Design review of a minibinder against flagellar FliJ

The target is FliJ from Halobacteroidaceae, a protein of the flagellar export apparatus. The target sequence is: MQQFDFKMEKVLDYRQQEEDMIQQELTKIQSVLKKEKEKLNKLVTNKCEIQTKLKEKESNGINLQQAVMYRDHLEVLAAEIEEQKQVVAQIKEEFEKCRSRLLDKTKECKMLNKLKERQFANYKEEFLKEEQKNIDELATNNFIRQADNNQAVI

The site is a largely helical surface that mixes hydrophobic, polar and charged side chains. A 66-residue minibinder meets it with its second and fourth helices. The starting design, and first running best, is: SGELEEALKAFPPGVQRIIRRLFSQIPSEDGRRRYIALLRRVAGMSDHTTFLAVMAFFEEEEARAQ

All complexes described here are computed models, so the binding outcomes drawn from them are predictions rather than measurements.

1. Arg17His and Arg21Trp alter binder helix 2, where Arg17 has no stable target contact and Arg21 forms a salt bridge with target Asp72. With the running best as the baseline, the pair sharply lowers predicted affinity. The variant cannot be placed reliably. Losing the salt bridge may contribute, but the two changes are not separated.

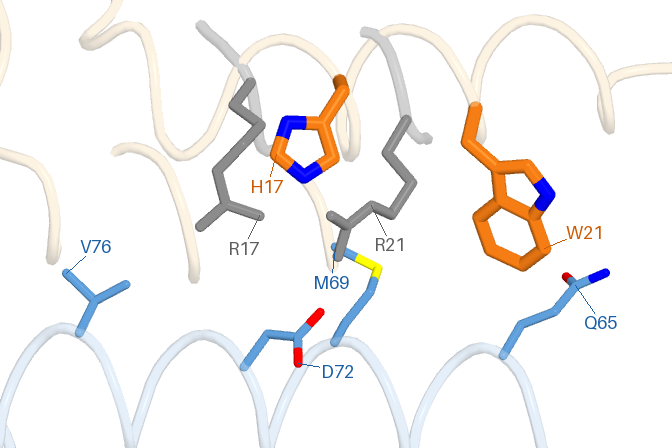
Arg21Trp and Arg17His, with old side chains gray, new ones orange, and target Gln65, Met69, Asp72 and Val76 blue. In every panel, a dashed line is a polar contact in that particular model; the text follows the consensus of the predictions, so the two can differ.

2. Ile18Leu, Gln25Phe and His48Met span both contact helices. Ile18 touches target Met69, Gln25 touches target Gln65, and His48 lies against target Asn46 and Ile50 while hydrogen bonding to Glu49. The binder is predicted to underperform the running best badly. Its position is uncertain, and methionine's inability to replace the hydrogen bond is one possible cause.

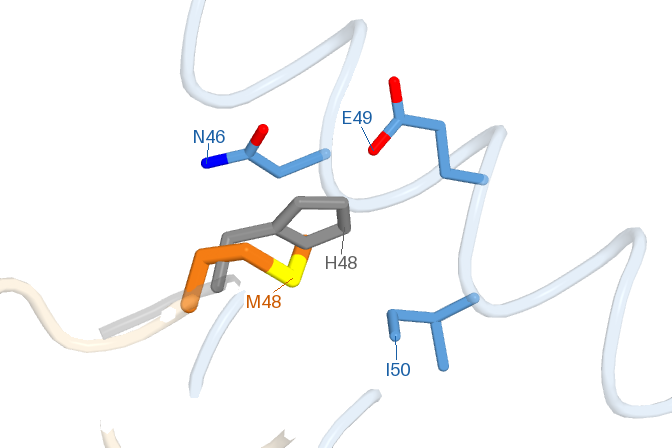
His48Met beside target Asn46, Glu49 and Ile50.

3. Phe51Glu, Met55Ile and Phe58Tyr fall on helix 4. Phe51 sits among target Ile50, Met69, Tyr70 and His73, Met55 meets target Gln66, Met69 and Tyr70, and Phe58 grazes that same glutamine. Following these changes, the binder is expected to bind far less tightly. No dependable complex emerges, plausibly because glutamate brings a charge into a largely hydrophobic patch.

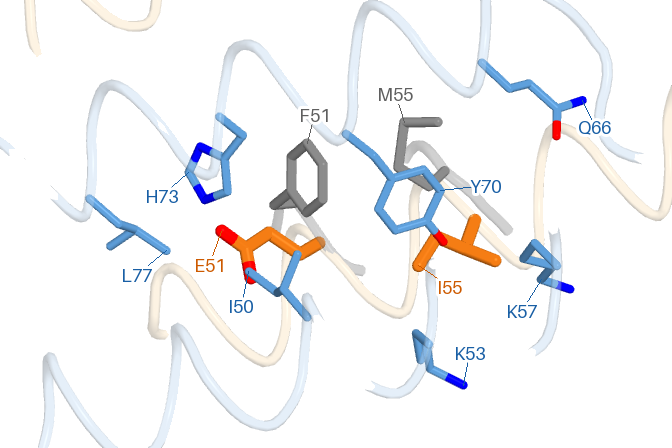
Phe51Glu and Met55Ile, overlaid on the earlier pose near target Ile50, Gln66, Tyr70 and His73.

4. Arg17Tyr, Phe51Gln and Glu59Tyr replace the unengaged arginine, the ring in that patch, and a salt bridge to target Lys57. With these in place, predicted engagement is much worse than for the running best. The binding mode is unresolved. Losing both aromatic packing and a charge pair is a likely reason.

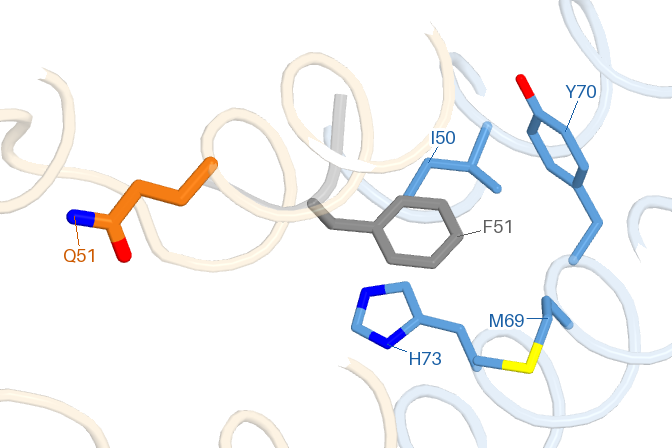
Phe51Gln, overlaid on the earlier pose near target Ile50, Met69, Tyr70 and His73.

5. Arg17Lys accompanies Leu22Arg and Leu52Arg, whose leucines rest against target Met69 and Lys53, respectively. In the model, this form performs far worse than the running best. It has no clear placement. The arginines may suit these nonpolar contacts poorly, especially beside a positively charged lysine.

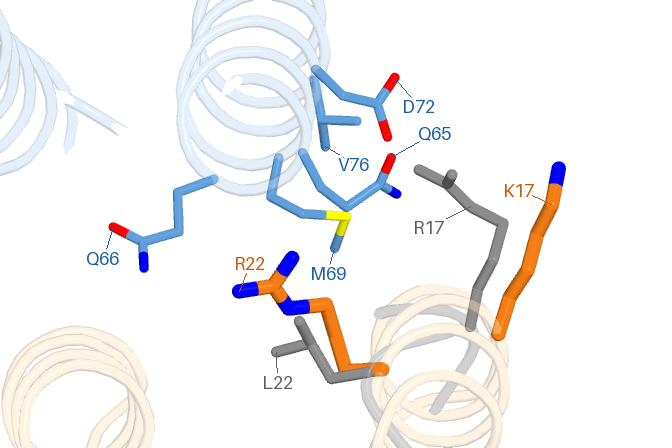
Leu22Arg and Arg17Lys, overlaid on the earlier pose near target Gln65, Met69 and Asp72.

6. Arg21Thr, Phe51Asn and Glu59Tyr replace the salt-bridge partners of target Asp72 and Lys57, along with the ring beside target Tyr70. Predicted affinity falls far below that of the running best. New contacts cannot be assigned, but asparagine is probably too small and polar to stand in for the ring, and the missing charges may add to the cost.

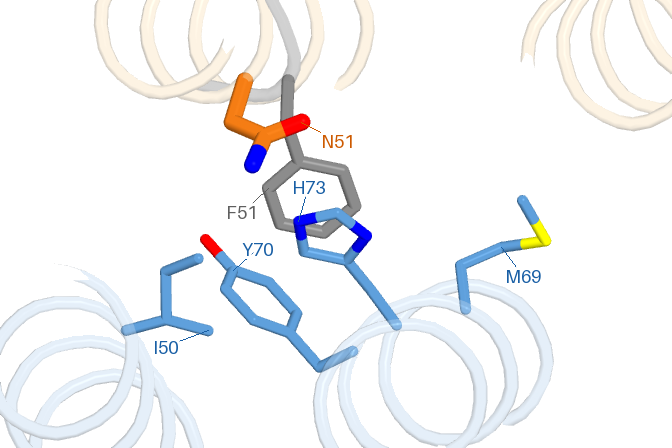
Phe51Asn, overlaid on the earlier pose near target Ile50, Met69, Tyr70 and His73.

7. Gln25Phe alone changes the residue lying against target Gln65. Assessed in the model, the binder greatly underperforms the running best. No trustworthy arrangement results. In this background, a rigid ring may fit the polar neighbor less well than a flexible amide does.

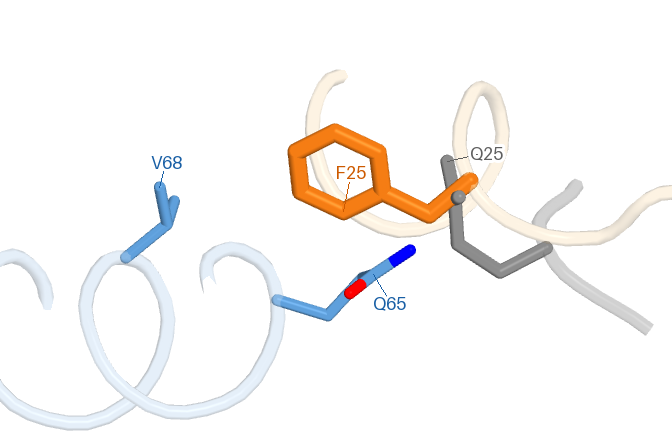
Gln25Phe beside target Gln65 and Val68.

8. Phe51Tyr adds a hydroxyl to the ring contacting target Ile50, Met69, Tyr70 and His73. Following this change, binding is expected to be much weaker. The binder's placement becomes uncertain. So large an effect from one hydroxyl suggests a snug site with little tolerance for extra bulk or polarity.

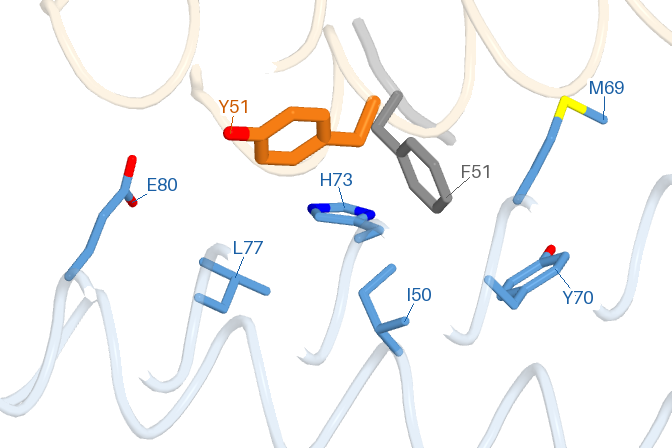
Phe51Tyr among target Ile50, Met69, Tyr70, His73, Leu77 and Glu80.

9. Arg17Lys keeps the positive charge at a position with no lasting target contact. With lysine in place, the target is predicted to be engaged worse than by the running best. The complex is poorly defined, and the contacts do not explain the loss.

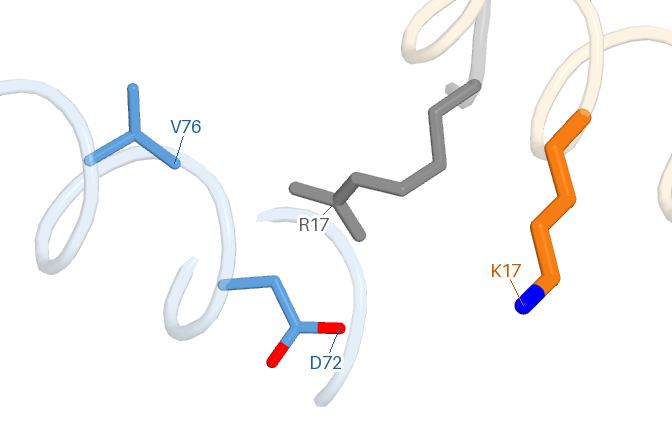
Arg17Lys near target Asp72 and Val76.

10. Arg17Asn puts a short, neutral amide at the same unengaged position. This form is predicted to perform on a par with the running best, which remains the starting design. Asparagine also finds no consistent partner, suggesting that the charge is dispensable in this background.

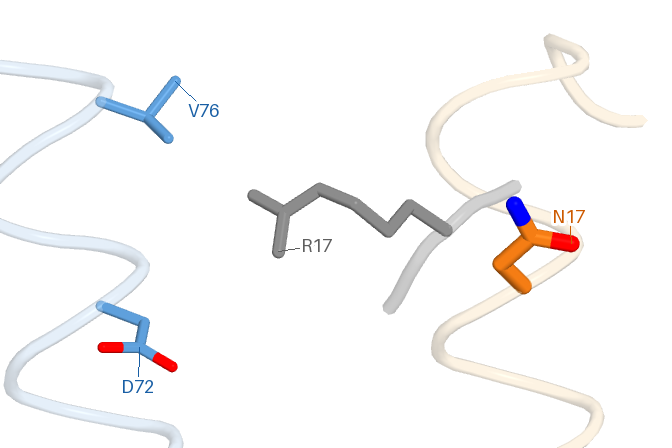
Arg17Asn near target Asp72 and Val76.

11. Leu22Phe enlarges a side chain touching target Met69. Computed affinity stays about at baseline, and the change is not kept. Phenylalanine meets the same methionine, so its extra surface apparently adds little.

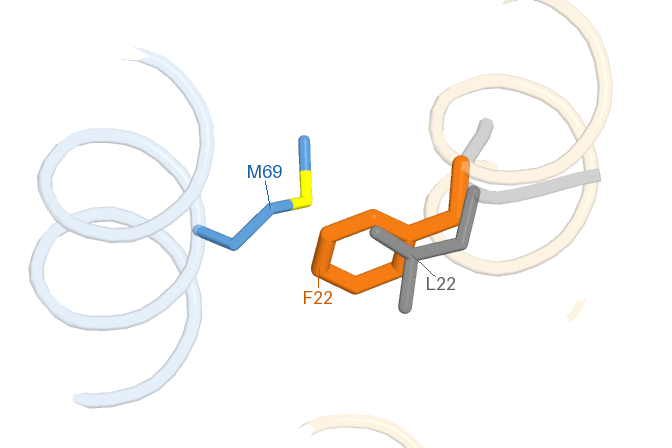
Leu22Phe beside target Met69.

12. Asp47Ser removes a negative charge from helix 4, where the aspartate has no regular target partner. The binder is predicted to outperform the running best and takes its place. Ser47 hydrogen bonds to target Glu80, which aspartate may have repelled. The binder also shifts, bringing its Val15 against target Val76 and its Ile18 against target Asp72. Binder His48 lets go of target Glu49, and binder Leu52 of target Lys53.

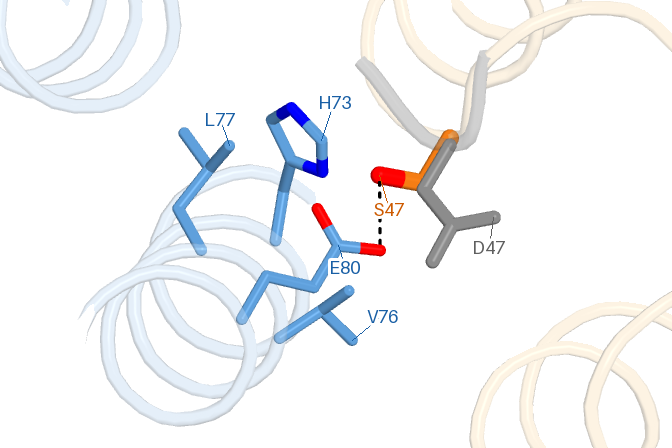
Asp47Ser near target His73, Val76, Leu77 and Glu80, with the old binder overlaid on the new pose.

13. Gln25Phe, His48Gln and Phe58Leu come together. In the running best, Gln25 hydrogen bonds to target Gln65, His48 touches target Asn46 and Ile50 and hydrogen bonds to His73, and Phe58 leans on target Met69. Following these changes, the binder is expected to bind more tightly, and all three carry forward. Gln48 keeps the histidine's contacts and adds a hydrogen bond to the backbone of target Asn46. Phe25 lies against target Gln65, while Leu58 only brushes target Gln66 and Met69. Binder Arg17 gains a salt bridge to target Glu75, binder Ile18 and Arg21 reach target His73 and Val68, respectively, and the binder's Val15 contact lapses. The backbone bond may help, though no change is isolated. Gln25Phe, costly alone earlier, seems tolerated or offset here.

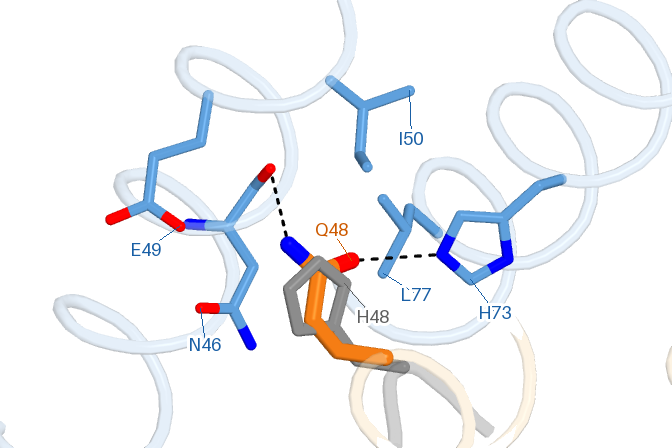
His48Gln beside target Asn46, Ile50 and His73.

14. Ile18Ala trims the side chain against target Asp72 and His73, and Gln48Gly removes the one bonding to target Asn46 and His73. With both in place, modeled engagement is far worse than for the running best. No reliable complex is obtained. Lost packing, lost hydrogen bonds and a more flexible helix could all contribute.

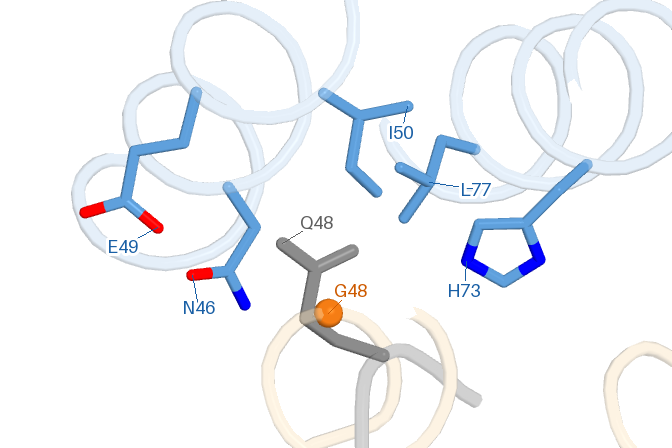
Gln48Gly beside target Asn46, Ile50 and His73.

15. Leu22Gly removes a side chain touching target Met69, and Phe25Gln restores the amide beside target Gln65. This form is predicted to perform better than the running best and replaces it. Gly22 hardly reaches the methionine, while Gln25 keeps the glutamine contact. Binder Leu58 now settles against target Met69, and binder Arg21 hydrogen bonds to target Gln65. A preference for glutamine at position 25 would agree with variant 7, but glycine's share is unknown.

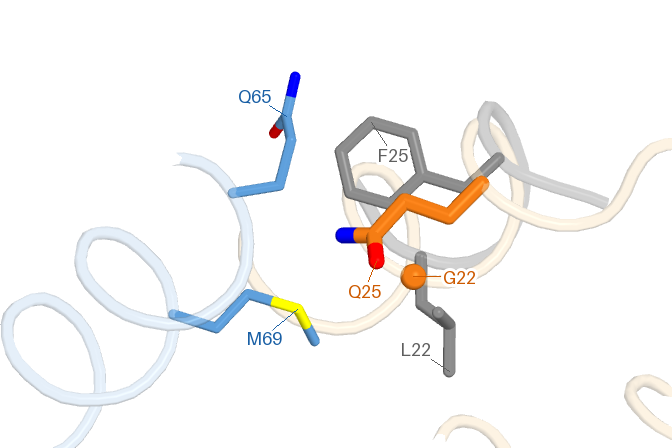
Phe25Gln and Leu22Gly beside target Gln65 and Met69.

16. Gln25Thr shortens the residue against target Gln65, and Val54Leu enlarges one that skims target Met69. Together they keep predicted affinity near that of the running best, and neither is retained. Thr25 holds its contact, and Leu54 makes no persistent one. Binder Ile18 gains contact with target Met69 and binder Glu62 hydrogen bonds to target Asn63, apparently without net benefit.

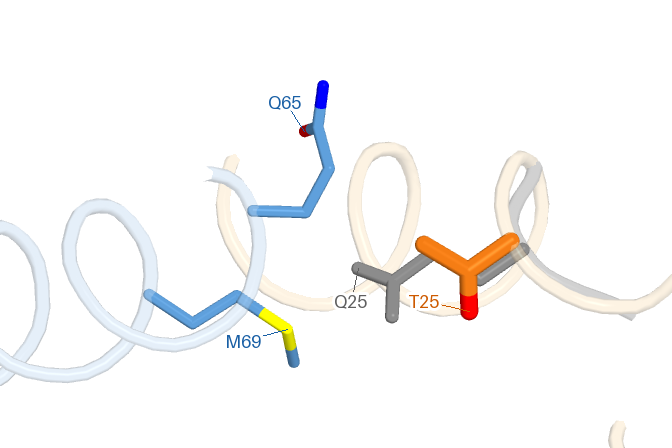
Gln25Thr beside target Gln65 and Met69.

The overall best is variant 15, which carries Leu22Gly, Asp47Ser, His48Gln and Phe58Leu. Its interface is modeled with confidence, and its predicted binding is far better than that of the starting design. Its sequence is: SGELEEALKAFPPGVQRIIRRGFSQIPSEDGRRRYIALLRRVAGMSSQTTFLAVMAFLEEEEARAQ

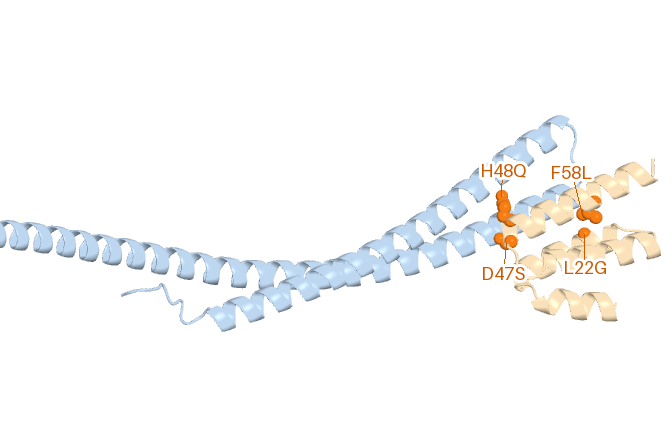
The whole final complex, with the target pale blue, the binder pale orange, and side chains that differ from the start as orange spheres.

The predictions favor a hydrophobic center on binder helix 4, with Phe51 and Met55 covering target Met69 and Tyr70 and Leu58 alongside. Phenylalanine at position 51 has the strongest support, since even tyrosine is costly. Around that center they favor neutral hydrogen bonders: serine at binder position 47 for target Glu80, and glutamine at 48 for target Asn46 and His73. Binder Glu59 and Glu62 pair with target Lys57 and Gln66, though neither is tested alone.

On helix 2, the favored design sets Arg17 against target Asp72 and Glu75, Ile18 against target Asp72 and His73, and Arg21 and Gln25 around target Gln65. Binder position 22 appears tolerant of different sizes. The predictions argue against polar replacements at 51, aspartate at 47 and, in the starting background, lysine at 17 or phenylalanine at 25. On the weaker evidence of combined changes, they also disfavor arginines at 22 and 52, and cutting back the side chains at 18 and 48.